# A minibinder against bacterial pyridoxal kinase

The target is a bacterial pyridoxal kinase, an enzyme that phosphorylates vitamin B6. The site combines largely hydrophobic strands and helices with a scattering of acidic and polar side chains. The binder has 63 residues and lays two helices across this surface.

Target sequence, possibly a single domain: MRENKVLLVSDFVGVGKVALSTMIPILNIMEADVSYLPTAVISNNFDYGKVVVKELTDFMKDNKNTWKELDFQFDTITTGILMNPQQVEIVKEIINYHDRKPFIISDPIMGENGEIYPGLSNDLVEASRLMALEADLIIPNLTEFCLIVGRDYPCTDELNHTQLVSWLEKAKDKGVKSAIITSVKIEDEYYVYGYSEEESIFRVKIDYVPVEVGGTGDIFTSLIT

Starting binder: MSDSGKLSDSEIKKYKRLMKFLLIMLVIKFKYNKNDGDGDDGDTLKKIIKLAIAIVQRIMKQQ

Predicted starting complex, target first:
Amino acid sequence: MRENKVLLVSDFVGVGKVALSTMIPILNIMEADVSYLPTAVISNNFDYGKVVVKELTDFMKDNKNTWKELDFQFDTITTGILMNPQQVEIVKEIINYHDRKPFIISDPIMGENGEIYPGLSNDLVEASRLMALEADLIIPNLTEFCLIVGRDYPCTDELNHTQLVSWLEKAKDKGVKSAIITSVKIEDEYYVYGYSEEESIFRVKIDYVPVEVGGTGDIFTSLIT
Amino acid sequence: MSDSGKLSDSEIKKYKRLMKFLLIMLVIKFKYNKNDGDGDDGDTLKKIIKLAIAIVQRIMKQQ
Repeated sequence: MRENKVLLVSDFVGVGKVALSTMIPILNIMEADVSYLPTAVISNNFDYGKVVVKELTDFMKDNKNTWKELDFQFDTITTGILMNPQQVEIVKEIINYHDRKPFIISDPIMGENGEIYPGLSNDLVEASRLMALEADLIIPNLTEFCLIVGRDYPCTDELNHTQLVSWLEKAKDKGVKSAIITSVKIEDEYYVYGYSEEESIFRVKIDYVPVEVGGTGDIFTSLIT
Repeated sequence: MSDSGKLSDSEIKKYKRLMKFLLIMLVIKFKYNKNDGDGDDGDTLKKIIKLAIAIVQRIMKQQ
């Protein structure tokens, strides 16, 4: 029986259960055949104020050559942190040796609330933007969407639905095939905006009731059932 | 709901992390099922988003 072969391309964080270290166990339980291409080894998440980073660009290049020779084929590639634009080129080379183009999902990690995350280099931000432009589906927040399409982040009380629909239409015309904008605040309400090649631009209102929140284990259980 | 009616900054930050993770996982799951056949029609991405919202809301209620 053929399985969905998934390649995860992101950093590997030693302490702080993010990126590859979090996704690997969950995808394995979801019965996906999961493979990994680490872009960097990172000692801990950035919240601790001190970090050691080892970029793996040369390893990724050798890895790609070996995988091409062994003819490893993937159905889905999902990307998180890419450290520099050369790593985007390596991912594109992996895509290009496939017999059938994989479906590309980009999580274009760059920033939030109008600001780039502390500690992200200009090379990393450019890599995230470039990878998003290669993807079949991007999953940005509003800040990251603005960075991808080259638009100033709006004042929170100035954005309206008509403007955002226009921005998403322009992004689709520029070749951003499908997008999920994960949170947008308009007039004190929160929305998820989306579109695909088959679905015109839509929004879904987020109705939140303040209650205590469980850990990731509850999400995990919901995905299995 | 009565006391705040709005998400706190902490609640919004937790929502955002859960949503991205869940959306990635659900998209992967739907692509796996699509390989078994054709005939998926209409608003699949919107359904994924609605499901993700519902799951996050359930998790936030359980606390």

Every structure and outcome here is a computed prediction, and none comes from an experiment. Each mutant is made from, and compared with, the best design so far, called the incumbent.

## The chain ends and the hydrophobic face

Q63D leaves predicted binding essentially unchanged. The binder's last residue makes no stable contact with the target as either glutamine or aspartate, so the added charge appears to have no partner. The starting design remains the incumbent.

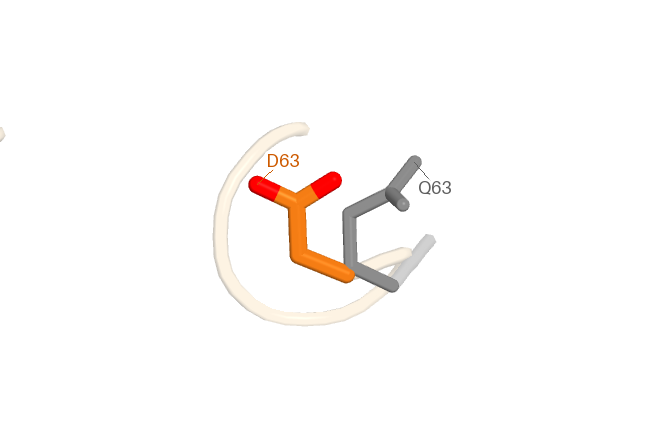
Q63D, with the old binder overlaid on the new model, the old side chain gray and the new one orange; target residues, blue in close-ups, are too distant to appear here. Each close-up shows one of several predicted models, with close polar atoms joined by dashes; some don't hold up in repeat predictions, and the text doesn't count them.

S4Y ranks about level and is not kept. The binder settles a little differently, but the tyrosine in its N-terminal loop finds no lasting hold on the target, just like the serine before it.

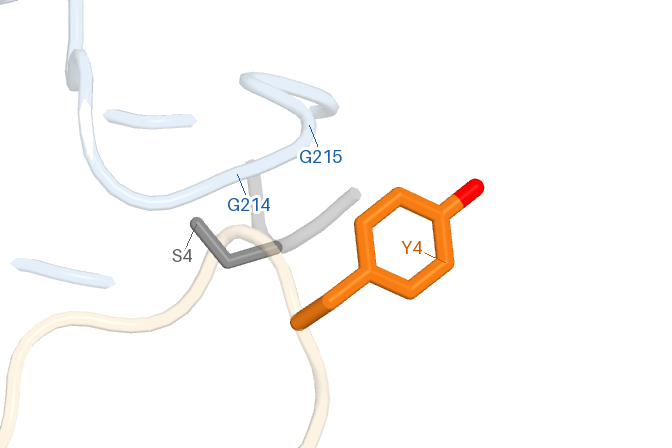
S4Y near target G214 and G215, with the old binder overlaid on the new model.

With L18V, L23S and L45K, predicted binding is far weaker. The binder can no longer be placed reliably, and the mutant is dropped. In the incumbent, L23 on helix 1 rests against target I139 and I180, and L45 on helix 2 against target I180 and F202, while L18 has no stable contact. Putting a hydroxyl and a charge into this hydrophobic patch is the likely cost, though the replacements are not tested separately.

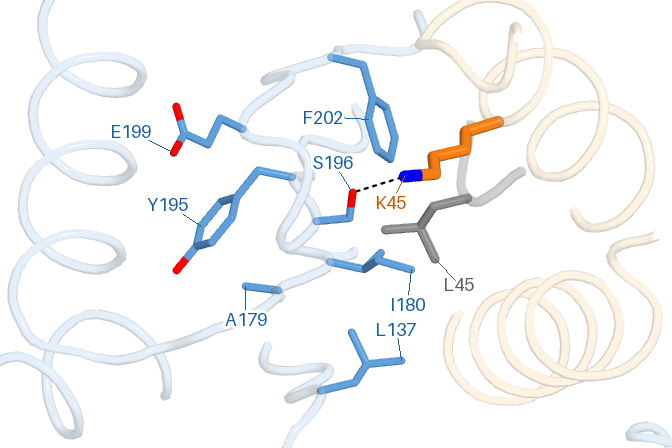
L45K among target residues including I180, Y195, E199 and F202.

K61E with Q62N makes no appreciable difference to the ranking, and neither is kept. Both lie at the end of helix 2, where the original residues do not engage the target. The new glutamate only grazes target V211.

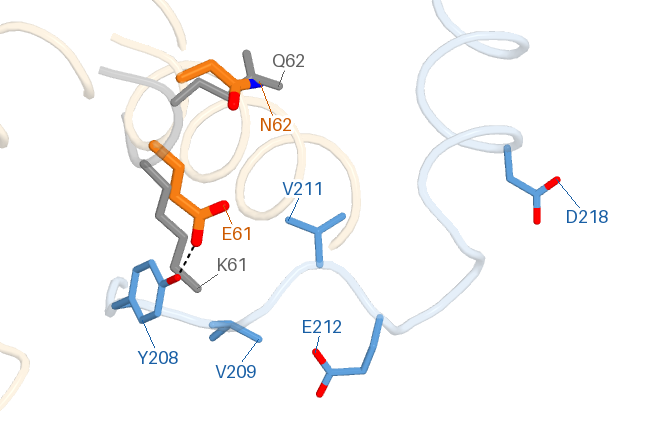
K61E and Q62N, with target Y208, V209, V211, E212 and D218.

## The acidic pocket and the interface rim

Predicted affinity is far lower for K20Y, V27A and R58K together. This mutant has no dependable bound arrangement and is discarded. Binder K20 normally reaches from helix 1 to form salt bridges with target D107 and E144 and a hydrogen bond to the backbone of target I139. Tyrosine cannot supply that charge, and alanine would cover less of target I105 and L137 than binder V27 does. Either loss could matter, whereas binder R58 has no stable contact to lose.

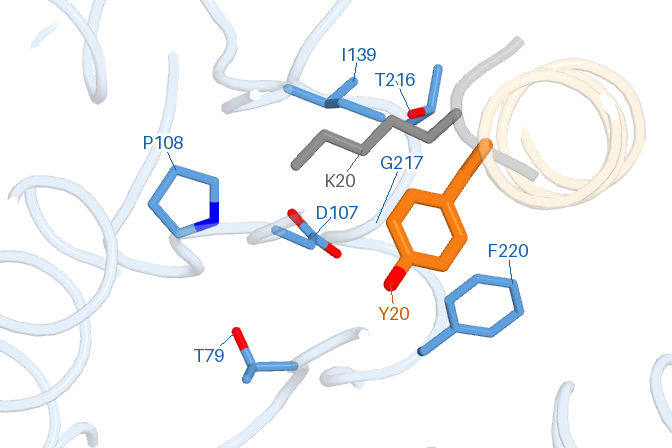
K20Y among target residues including D107, P108, I139 and F220.

K46R ranks alongside the incumbent and is not adopted. Near the start of helix 2, the lysine lies against target F202 and V204 and makes a backbone hydrogen bond to target E199. Arginine keeps only the F202 contact, which suggests that the others are dispensable at this position.

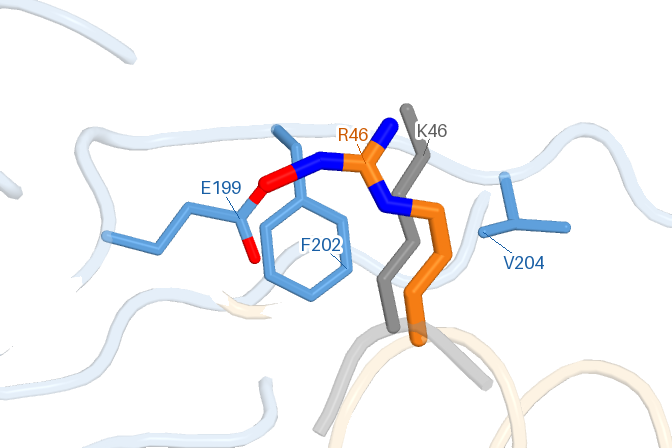
K46R beside target E199, F202 and V204.

The modelled interface holds steady with M1R, so the incumbent stays. The binder's first residue only brushes target V209 and P210 as methionine, and arginine gives up that marginal contact at no evident cost.

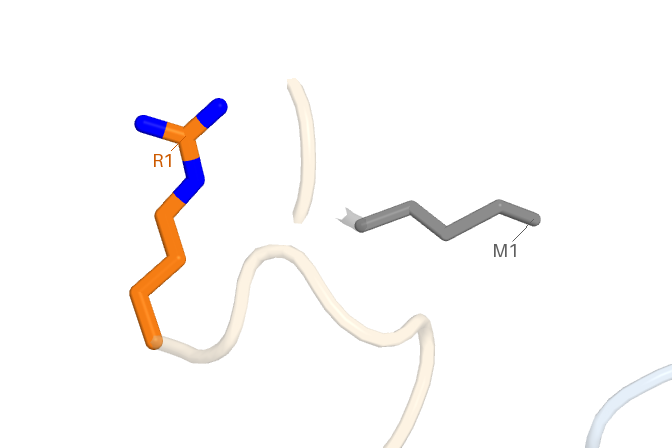
M1R, with the old binder overlaid on the new model and no target residue near enough to draw.

L7V, K20Q and I49L together rank worse and are dropped. Glutamine at binder position 20 keeps the packing and backbone hydrogen bond with target I139 but loses the salt bridges to target D107 and E144. In the binder's N-terminal loop, the shorter V7 lets go of target Y208, while L49 on helix 2 meets the same residues as isoleucine did. Both mutants that remove K20 fare poorly, which points to its charge, although each carries other replacements.

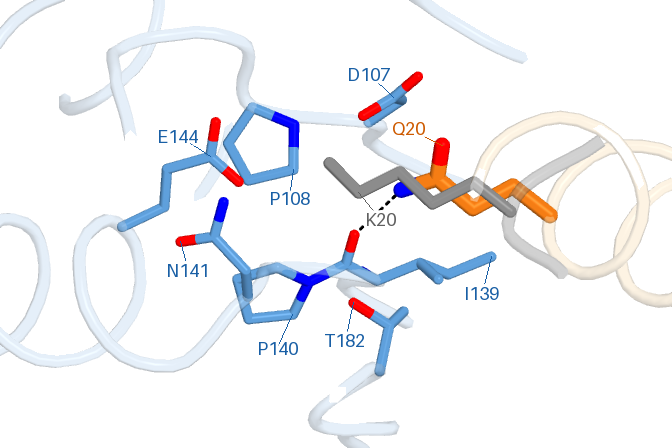
K20Q with target D107, I139, E144 and their neighbours.

L18N with K61V leaves predicted affinity about where it was, and neither is carried forward. Binder position 18 on helix 1 stays out of the interface whether hydrophobic or polar, and the new valine makes only glancing contact with target V211.

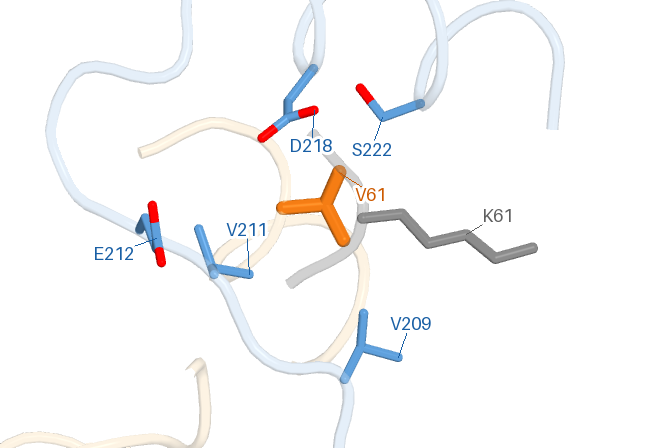
K61V near target V209, V211, E212, D218 and S222.

## The polar loops and the neighbouring strands

The modelled interface improves with S4F and K16D, and this mutant becomes the incumbent. Phenylalanine gives the binder's N-terminal loop a hydrophobic contact with target Y190 and I206 that serine lacked. On helix 1, position 16 trades a salt bridge with target E112 for hydrogen bonds to target T182 and S183, whose hydroxyls are natural partners for aspartate. The binder shifts, and its K13 takes over the pairing with E112. Either replacement could be responsible, and the earlier S4Y result suggests that an aromatic ring at position 4 is not automatically enough.

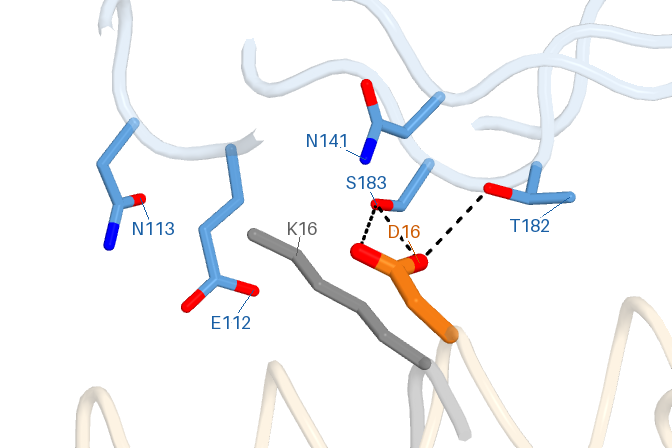
K16D with target E112, N113, N141, T182 and S183.

I12K makes predicted binding stronger and is carried forward. Isoleucine at this helix 1 position simply rests on target Y190. Lysine keeps that packing and adds a hydrogen bond to the same tyrosine, plausibly because a long carbon chain with a polar tip suits both ring and hydroxyl. Nearby, binder D16 exchanges its hydrogen bond to target S183 for one to target N141.

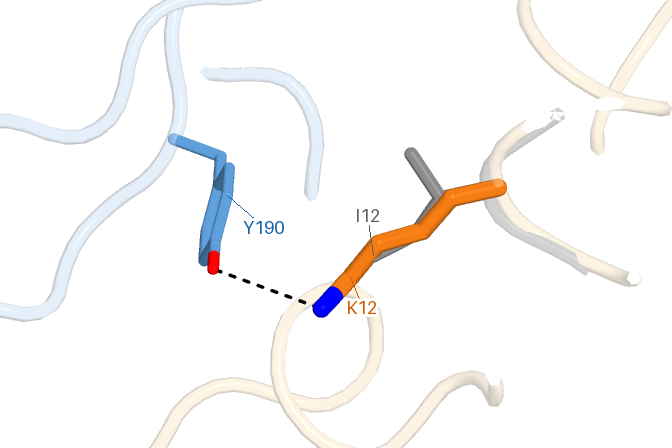
I12K beside target Y190.

K50M has little effect on the ranking and is not kept. On helix 2, lysine lies along target V204 and V209, while methionine touches only V204. The charge seems unnecessary here, and a more hydrophobic side chain brings no evident gain.

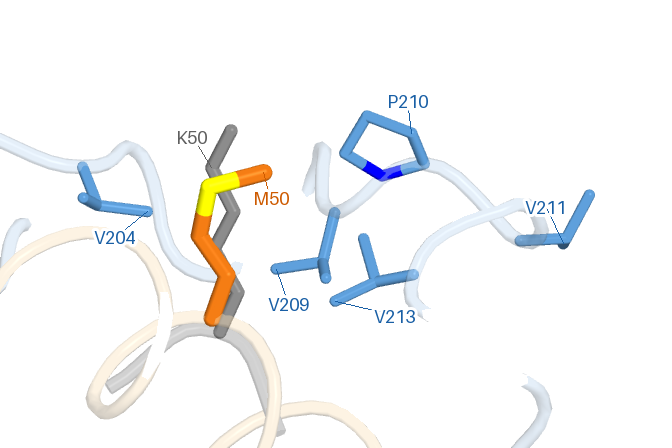
K50M near target V204, V209, P210, V211 and V213.

With Y15A and V27Q, the modelled interface deteriorates sharply, and the incumbent stands. Binder Y15 packs against target I206 and hydrogen-bonds to the backbone of target T182, whereas alanine merely skims target Y208. Further along helix 1, glutamine still meets target F103, I105 and L137, but places an amide against the hydrophobic surface that valine covered. Both the lost ring and the mismatched polar group are plausible causes, and this mutant cannot separate them.

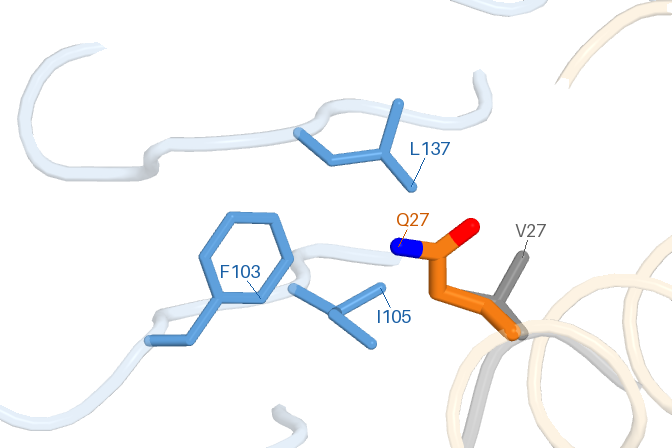
V27Q against target F103, I105 and L137.

## The binder's periphery and the face of helix 2

M1S, S2F and L51R together give higher predicted affinity, making a new incumbent. Binder position 1 has no stable contact before or after, and F2 only brushes target D207, much as serine brushed that area. On helix 2, R51 loses the leucine's faint contact with target V213. Binder L45 regains a backbone hydrogen bond to target E199, but so it does with K50M, and the contacts do not explain the gain.

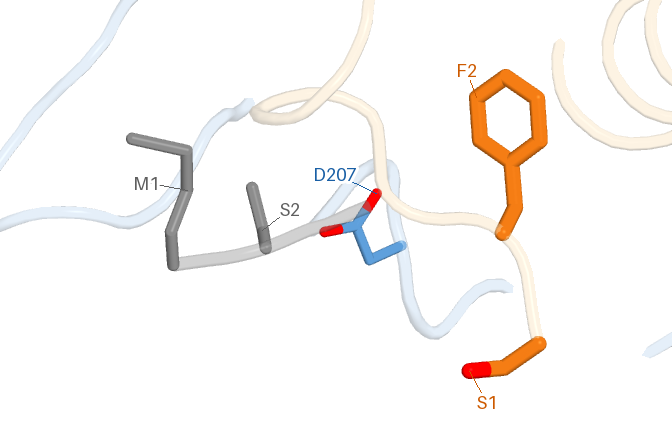
S2F and M1S with target D207, the old binder overlaid on the new model.

D43N ranks on a par with the incumbent and is left out. This position, in the loop between the binder's helices, now has no lasting target contact with either side chain, so removing its charge probably relieves little repulsion.

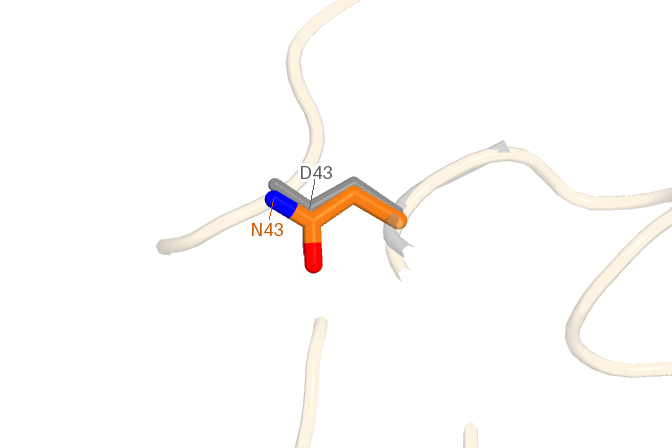
D43N, with no target residue close enough to be shown.

Predicted binding is much the same with N35R, which is not adopted. At the far end of helix 1, neither asparagine nor the longer arginine settles against the target.

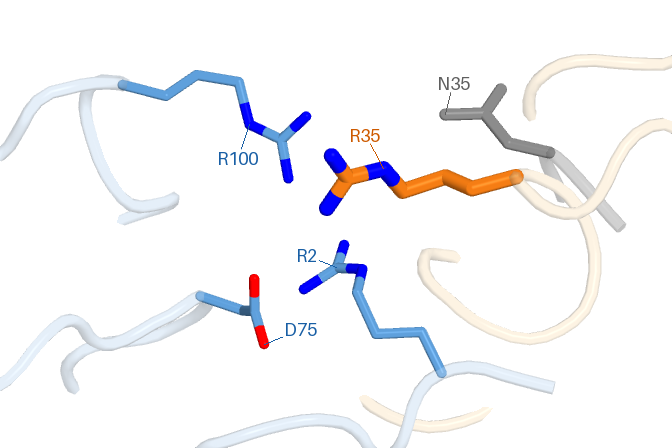
N35R with target R2, D75 and R100.

K13R, I49V and Q62N leave the modelled interface about as good as before, and the incumbent is retained. Arginine at binder position 13 preserves the salt bridge to target E112, though not the one to target D47. Valine on helix 2 still reaches target I180, V192, F202 and V204, and binder position 62 remains free. These conservative replacements appear to preserve the chemistry that matters.

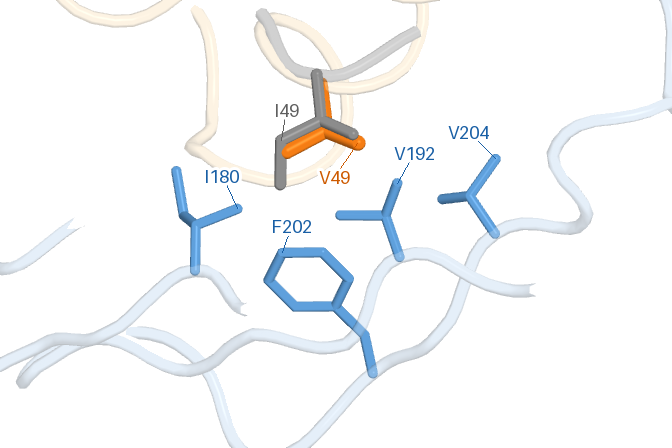
I49V against target I180, V192, F202 and V204.

## The whole interface

The best design is the incumbent formed by adding M1S, S2F and L51R to S4F, K16D and I12K. It ranks far better than the start, and its interface is predicted with confidence.

Final binder: SFDFGKLSDSEKKKYDRLMKFLLIMLVIKFKYNKNDGDGDDGDTLKKIIKRAIAIVQRIMKQQ

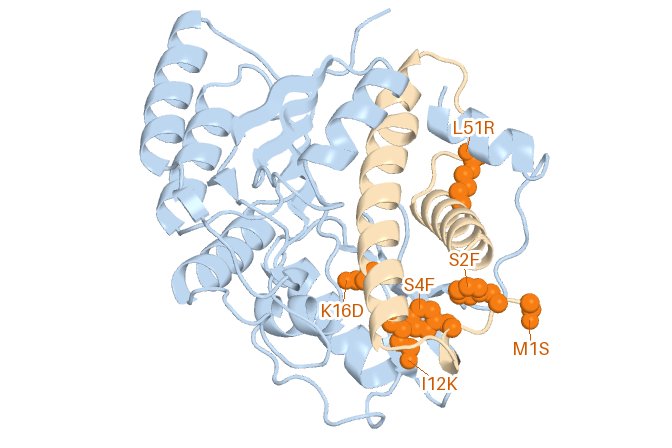
The final complex, with the target pale blue, the binder pale orange and the side chains that differ from the start as orange spheres.

The predictions favor a continuous hydrophobic face across both binder helices. Binder L23, V27 and L45 cover target F103, I105, L137, I139 and I180. Binder position 49 sits on the strands around target V192 and F202, where valine appears to serve as well as isoleucine. Binder F21 and M25 cover the target helix around I26, although no mutant tests them.

Beside this face, the predictions favor matched polar groups: a positive K20 for target D107 and E144, lysine or arginine at position 13 for target E112, and D16 for target N141 and T182. The aromatic binder residues F4 and Y15 both rest on target I206. Lysine at binder position 12 is the only replacement shown to help on its own, though its bond to target Y190 is not among the final model's stable contacts.

The changes to avoid, all inferred from combined replacements, are removing the charge at binder position 20, cutting back Y15 or V27, and putting polar side chains at positions 23, 27 or 45. The replacements tried at the binder's C-terminal end and at positions 35 and 43 make little difference to predicted binding.